A binder for this site on a putative TetR family transcriptional regulator from Pseudarthrobacter chlorophenolicus faces a mixed chemical problem. The surface is largely helical, with aliphatic and aromatic side chains lying among acidic and basic ones, and covering the nonpolar groups risks cutting their charged neighbors off from water.

Target sequence: MPMSFISSTSRTAPSILTPLTPLLWQRTIPAVAERAGPSLATAYRYLLTLDELRRKFMLGVIDGLYESTKNLKSNGLELLEDTMAEWIKVVAEDGPAMVLVRSREGFLCRLQQGEPNVRAFEKVWGPPIRQLLDKAGIDWTQFPYAIGVFNAMFNSREIMDLKAVTGLNDEKLVTGCSRLYWAALQGLCDTND

Starting minibinder, 90 residues: MSKEYKDSLKLASDLLKNLQKKANKGNEIKKKEVKEIFNLIINANPDFKIIFDNIKSASEEDDDDDEVLSPEYAEEFLLQIYMMIKVFKK

This is the structural model for those sequences.
């Protein structure tokens, strides 16, 4: 099973082919360009700028989350919980739109490349995660794994699915997700390098 | 950003919420209902001027305002408009 899906439905890397291959998009979007919708040419040009819209949207969402969390005074697991509470509010408002945003590359590759949205994500989650690493005696060289695991467990899709499946209210979801992450983080201690 | 522009974005957001509720109930969404929202936001951020110009041009060429969007594409399209409004509200 391939682990590195092109998360954008394998429609290619639009930045390489987009300016020079309008017919390719028209062939792949005929079902979305019904008579009642935009013309095929307009739909193609719309998709060419979708990455730009998507990036601006996500950065705006994550910047808003940073503003709501930057002055939190709690520590350790409580800081993770307080940050998680703000994240769950964001997902409640913007989750359906966020799941339309796709990326060619996985989170850790994007983190290594310094992608602006992932750096903004790191500004939000870095403080609580690093404090928990300190509490567990785990060196900060493990931070990429720790934040990668966090993203895999609690991205917007997973939070939405958890709420829908479990029926948990936000307070229980905050507590449950935070405890689960803390337990998972302890697994890094067992990997003695 | 002018007060007039902010008022137009607020109205566009309210109309979008109504259309999203309508689509969630399985009701038909007409092309003119979406076009109205675009008209409220066409003075949008210059970063997206190309996309609005292309959509506006196509709408003028296809002037059956009573055409119905398929429910599946209407829902996704409305969410993409939500992203536009959210980006432009700065």
């Amino acid at each position: 099973m391939p682990m590195s899906f092109i998360s954008s439905t394998s429609r290619t890397a639009p930045s390489i082919l987009t300016p020079l291959t309008p017919l390719l998009w028209q062939r792949t979007i005929p079902a979305v360009a019904e008579r009642a919708g935009p013309s095929l040419a307009t739909a193609y040009r719309y998709l060419l700028t979708l990455d730009e819209l998507r990036r601006k949207f996500m950065l705006g969402v994550i910047d808003g989350l940073y503003e709501s969390t930057k002055n939190l005074k709690s520590n350790g697991l409580e800081l993770l919980e307080d940050t998680m509470a703000e994240w769950i509010k964001v997902v409640a408002e913007d989750g359906p739109a966020m799941v339309l945003v796709r990326s060619r590359e996985g989170f850790l590759c994007r983190l290594q490349q310094g992608e602006p949205n992932v750096r903004a994500f790191e500004k939000v989650w870095g403080p609580p995660i690093r404090q928990l690493l300190d509490k567990a005696g785990i060196d900060w060289t493990q931070f990429p794994y720790a934040i990668g695991v966090f993203n895999a467990m609690f991205n917007s899709r997973e939070i939405m699915d958890l709420k829908a499946v479990t029926g948990l209210n936000d307070e229980k979801l905050v507590t449950g997700c935070s405890r689960l992450y803390w337990a998972a983080l302890q697994g890094l201690c067992d990997t003695n390098d | 950003m002018s007060k007039e522009y902010k008022d137009s974005l607020k109205l566009a957001s309210d109309l979008l919420k109504n259309l999203q509720k309508k689509a969630n109930k399985g009701n038909e969404i007409k092309k003119k209902e979406v076009k109205e929202i675009f008209n409220l936001i066409i003075n949008a951020n210059p970063d997206f001027k190309i996309i609005f110009d292309n959509i506006k041009s196509a709408s003028e060429e296809d002037d059956d305002d009573d055409e119905v969007l398929s429910p599946e594409y209407a829902e996704e399209f409305l969410l993409q408009i939500y992203m536009m409004i959210k980006v432009f509200k700065k």

All structures and outcomes here are computed predictions, and none comes from an experiment. Each round mutates the template, meaning the best design so far, and is judged against it.

## Round 1: L69I/F77R

When L69I/F77R is introduced, the predicted complex is about as tight as before. Neither binder position, 69 in a loop or 77 in helix 4, holds a steady target contact before or after mutation, which may explain the tolerance. The pose shifts and binder Y82 gains packing against target D94, but the starting design remains the template.

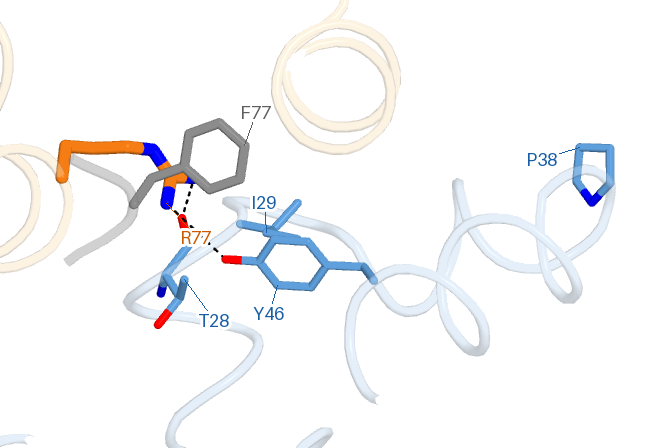
F77R is shown with target T28, I29, P38 and Y46; in all close-ups the old side chain is gray, the new one orange and the target residues blue. Throughout, dashed lines are the polar contacts of just the one model drawn; the text follows the consensus of the predictions, so the two can differ.

## Round 2: M83G

Scoring M83G suggests far poorer binding. In the template, M83 extends from helix 4 to target F57, A97 and L100; with glycine there, the binder cannot be placed reliably. Glycine removes the nonpolar side chain and is also a poor helix former, so both effects may contribute. The mutation is discarded.

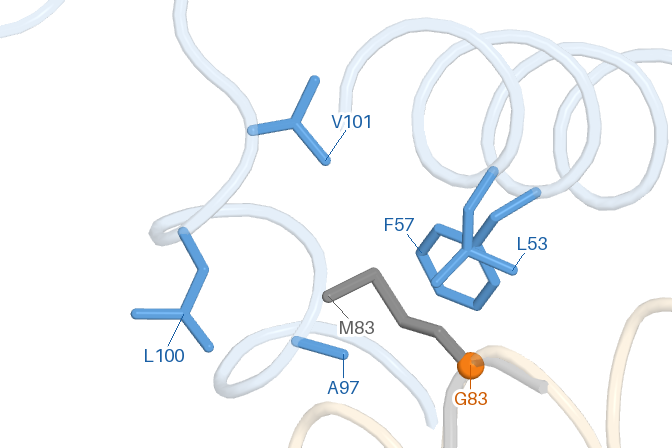
M83G is overlaid on the template pose, with target L53, F57, A97, L100 and V101.

## Round 3: Y82H/M84L

On a first computational look, Y82H/M84L seems binding-neutral. In helix 4, binder H82 keeps the tyrosine's packing against target F57 and its hydrogen bond to D94, while giving up A97 and the E93 backbone. Binder L84 meets target L53 as methionine does. These preserved contacts apparently suffice in the shifted pose, and the template is unchanged.

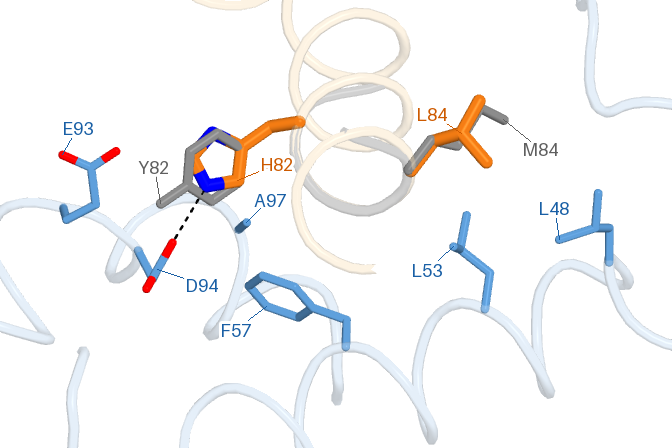
Y82H/M84L is shown in the new pose with the old binder overlaid, beside target L53, F57, E93, D94 and A97.

## Round 4: M84W

The predicted binding call for M84W is essentially no change. The tryptophan retains the contact with target L53 and also reaches L50 as the pose shifts. Binder position 84 seems to have room for a larger hydrophobic group without benefiting from it, and the template keeps methionine.

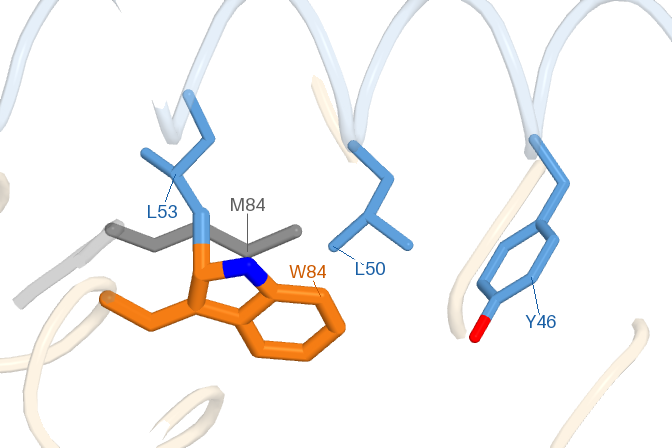
M84W is shown with target Y46, L50 and L53.

## Round 5: A58F/Y73D

With A58F/Y73D in place, predicted binding rises. Binder A58 in helix 3 rests against target T42, and binder Y73 in helix 4 hydrogen-bonds to the backbone of target A31, yet neither replacement makes a lasting contact. The pose shifts, bringing binder I50 against target T49 and taking binder E76 off target L100. The benefit may come from this repositioning, though it cannot be assigned to either mutation. Both enter the template.

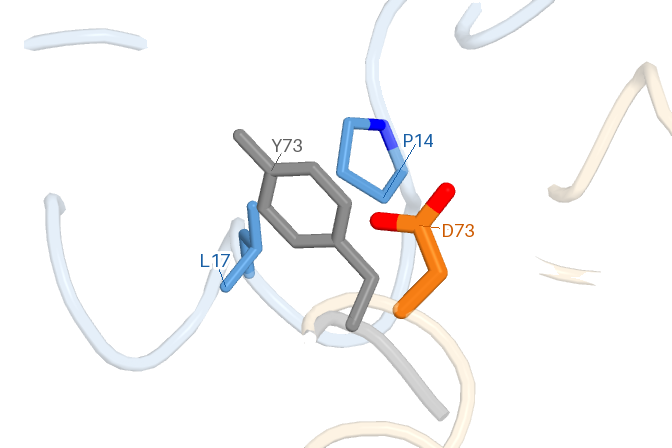
Y73D is shown in the new pose with the old binder overlaid, beside target P14 and L17.

## Round 6: N54S

When N54S is introduced, the modelled complex is little different in strength. Serine in helix 3 lies against target Y46 as asparagine does, and its backbone now hydrogen-bonds to that of target G37. Binder K90 also reaches target G60 in the shifted pose. The added contacts bring no clear advantage, and the template keeps N54.

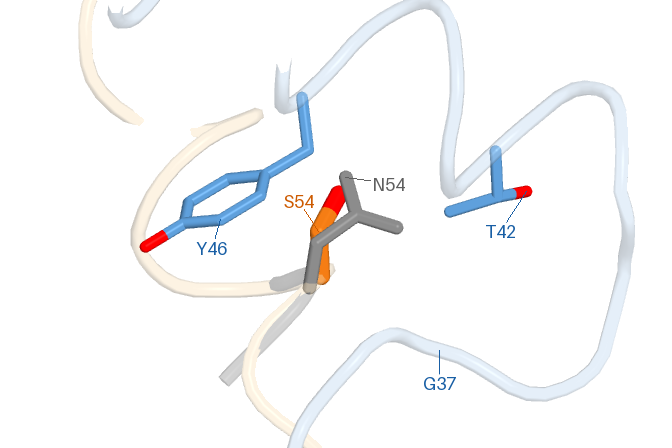
N54S is shown in the new pose with the old binder overlaid, beside target G37, T42 and Y46.

## Round 7: K56A/A74K/E76L/L79F

Scoring K56A/A74K/E76L/L79F suggests much poorer binding, and no dependable pose emerges. In the template, K56 only grazes target R35, A74 has no stable partner, E76 touches target L17, and L79 sits against target P96, A97 and L100. A rigid ring may fit that last patch less well than leucine, but the other mutations could also be responsible. None is retained.

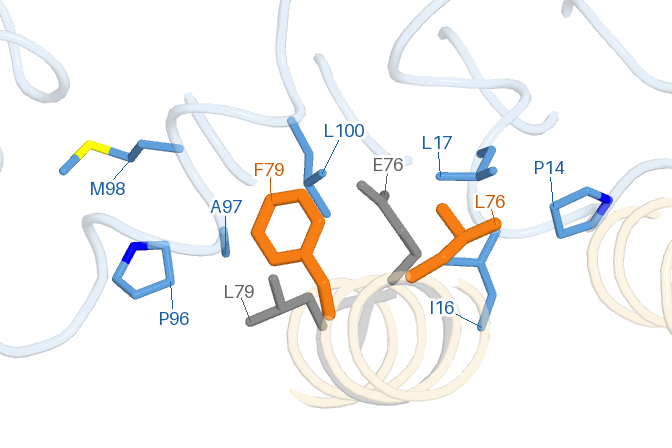
E76L/L79F is overlaid on the template pose, with target residues including L17, P96, A97 and L100.

## Round 8: D47N/N54D/Q80K/M83V

By computation, D47N/N54D/Q80K/M83V seems to hurt binding. Binder loop residue 47 still only brushes target T49, while D54 hydrogen-bonds to target Y46 in place of packing. Binder position 80 moves from the edge of target L50 and L53 to W25. Binder V83 keeps target L53, F57 and A97 but exchanges L100 for V101, and binder L79 also loses L100 as the pose shifts. Uncovering that target leucine is one plausible cost among several. The template stands.

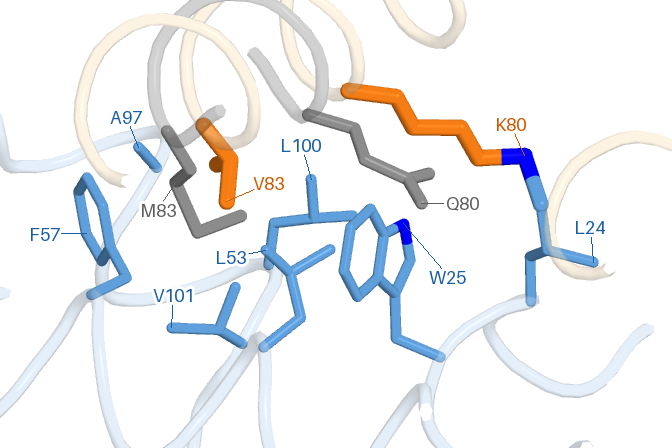
Q80K/M83V is shown with target residues including W25, L53, F57, A97, L100 and V101.

## Round 9: I50V/D64L/Q80E/Y82H

The predicted binding call for I50V/D64L/Q80E/Y82H is a gain. Where binder Q80 only skims the surface, E80 forms salt bridges with target R35 and R54 and packs against L50. Binder H82 keeps target F57, A97 and the hydrogen bond to D94. Binder V50 retains target R45 but releases Y46 and T49, and loop position 64 of the binder stays unengaged.

Elsewhere, binder N54 gains target G37 and T42, and binder E76 meets target R35. Pairing a carboxylate with the arginines is an attractive explanation, although Q80E is not tested alone. The whole set is carried forward.

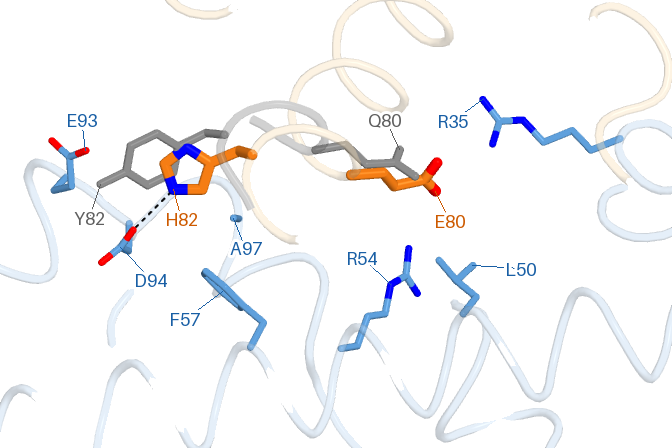
Q80E/Y82H is shown with target R35, L50, R54, F57, E93, D94 and A97.

## Round 10: V50I/F52Q/N54S/K56L

With V50I/F52Q/N54S/K56L in place, predicted binding falls. In the template, V50 touches target R45, N54 engages target G37, T42 and Y46, and K56 engages target R35 and A36. None of their replacements holds a steady contact, and binder position 52 has none in either design. Binder F48, I51 and E76 also lose target L53, T49 and R35, respectively. Helix 3 appears to loosen from the surface in the shifted pose, and the set is dropped.

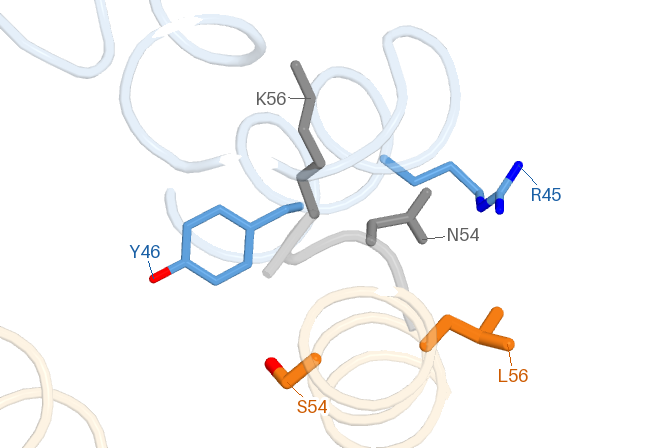
N54S/K56L is shown in the new pose with the old binder overlaid, beside target R45 and Y46.

## Round 11: N54F/D73Y/L79F/E80N

When N54F/D73Y/L79F/E80N is introduced, the predicted complex is far weaker. Binder F54 keeps only target Y46, binder F79 loses target A97, and position 73 remains without a partner. Neutral N80 offers a hydrogen bond to target R54 in place of the glutamate's salt bridges and packing. The pose shifts, and binder K56 and E76 lose interactions with target R35. Lost charge pairing and a poorer fit at position 79 may both matter. The template is unchanged.

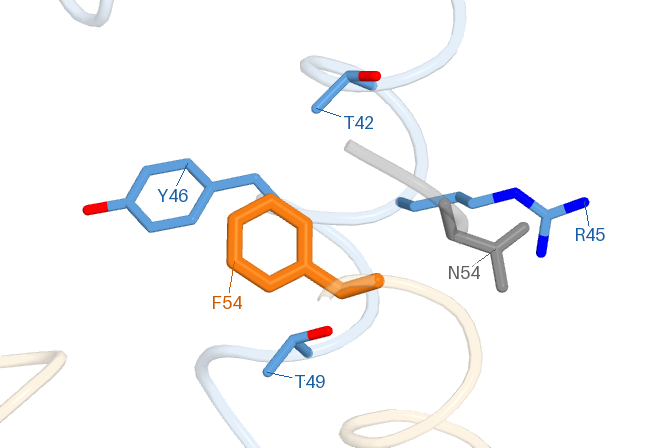
N54F is shown in the new pose with the old binder overlaid, beside target T42, R45, Y46 and T49.

## Round 12: E72N/M83K

Scoring E72N/M83K suggests far poorer binding, with the binder's placement left uncertain. Binder E72 has no persistent contact in the template, whereas M83 is surrounded by target L53, R54, F57, A97, L100 and V101. Lysine would bury a positive charge in a mostly nonpolar pocket beside an arginine. Given round 2, M83K is the likelier cause, and neither mutation is kept.

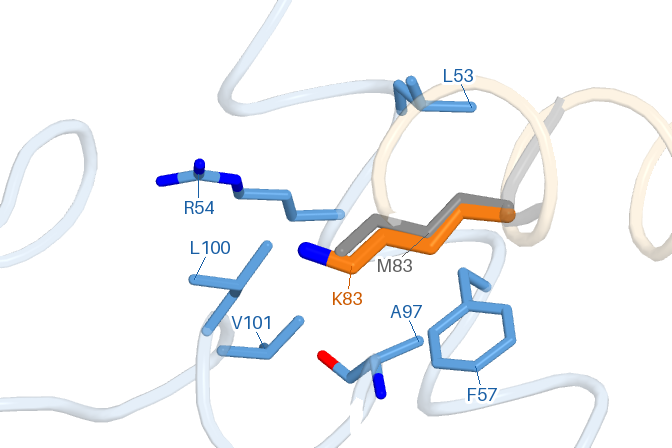
M83K is overlaid on the template pose, with target L53, R54, F57, A97, L100 and V101.

## Round 13: F77E

In the prediction, F77E seems binding-neutral. Binder F77 lies against target R35, while the glutamate only grazes target L17 in a different pose. Since arginine is also tolerated in round 1, this position shows no clear side-chain preference. The template retains F77.

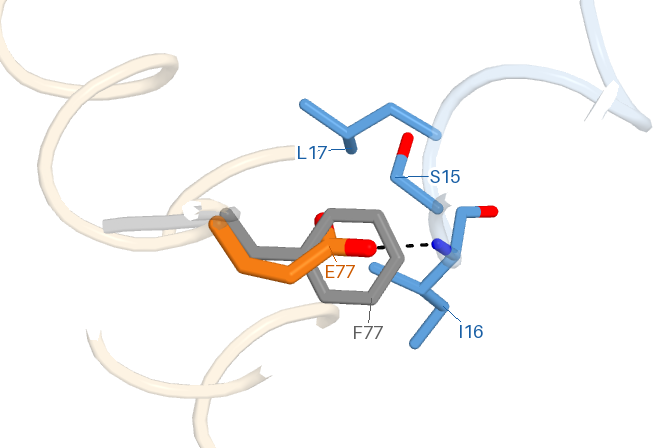
F77E is shown in the new pose with the old binder overlaid, beside target S15, I16 and L17.

## Round 14: I55F

The computed binding call for I55F is a gain. Binder I55 in helix 3 makes only marginal contact with target R35 and Y46, and F55 has no steady partner, so direct contacts do not explain the result. As the pose shifts, binder F48 gains target T49 and E52, and binder V50 gains target Y46. Binder N54 releases target G37 and T42, and binder K56 loses its backbone hydrogen bond to target R35. The larger ring may act by reseating helix 3 and the preceding loop. I55F joins the template.

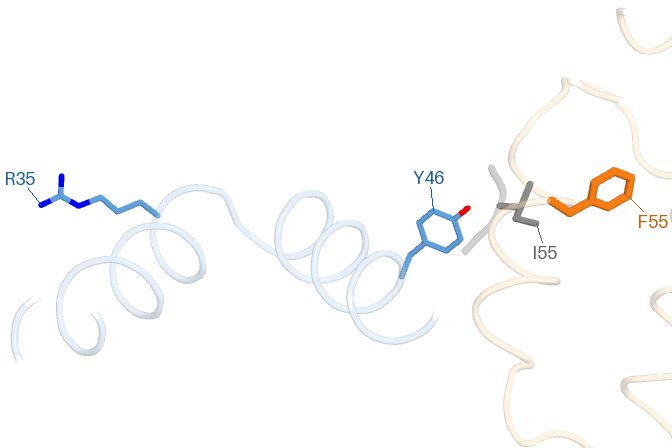
I55F is shown with target R35 and Y46.

## Round 15: N54S/M84L

With N54S/M84L in place, predicted binding falls sharply. Binder S54 keeps target Y46 and adds T49, and binder L84 still meets target L53. In the shifted pose, binder E76 and E80 gain salt bridges to target R54, but binder F48 leaves target T49, E52 and L53. That lost packing may outweigh the new ion pairs. Each mutation is tolerated in an earlier background, so the penalty probably depends on their combination or on this template. Neither is adopted.

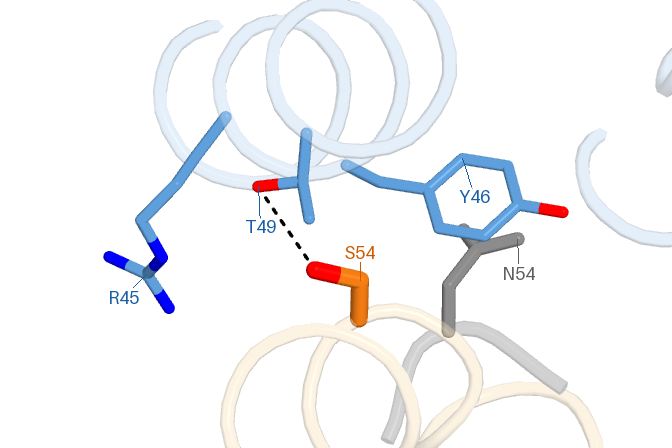
N54S is shown in the new pose with the old binder overlaid, beside target R45, Y46 and T49.

## Final design and site preferences

The best design is that of round 14, carrying I50V/I55F/A58F/D64L/Y73D/Q80E/Y82H. Its interface is modelled with confidence, and it is predicted to bind far better than the starting design.

Final sequence: MSKEYKDSLKLASDLLKNLQKKANKGNEIKKKEVKEIFNLIINANPDFKVIFDNFKSFSEEDDLDDEVLSPEDAEEFLLEIHMMIKVFKK

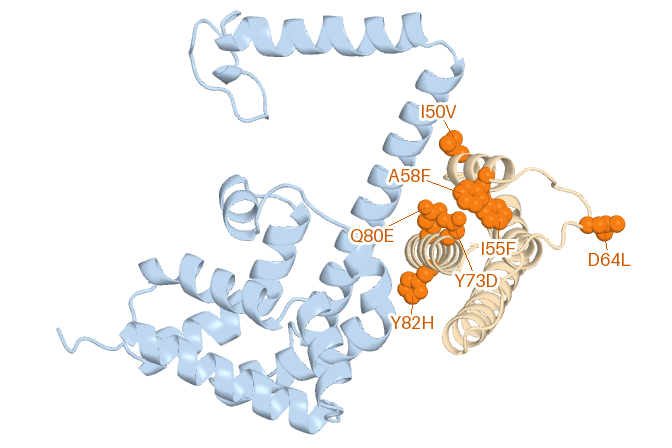
The final complex is shown with the target pale blue, the binder pale orange and the side chains that differ from the start as orange spheres.

The predictions favor a nonpolar face on binder helix 4, centered on a long, flexible, uncharged side chain at position 83. Methionine there fills the pocket lined by target L53, F57, A97, L100 and V101. Beside it, binder L79 covers target P96, A97 and L100, while binder M84 and V87 flank target L53. Polar groups suit the rim: tyrosine or histidine at binder position 82 hydrogen-bonds to target D94, and binder K86 pairs with target E93 and D94. Glutamate appears preferable at binder position 80, although in the final model it hydrogen-bonds to target Y46 and packs against L50 without the earlier salt bridges.

The favored designs also cover target R45, Y46, T49, L50 and L53 using the binder's aromatic F48 and aliphatic V50 and I51, with binder N54 against target Y46. Mutations with no steady target contact, such as I55F, may improve how this segment sits. The predictions disfavor glycine at binder position 83 and, on evidence from combined mutations only, lysine or valine there, phenylalanine at 79, lysine or asparagine at 80, and changes that pull binder F48 off the target.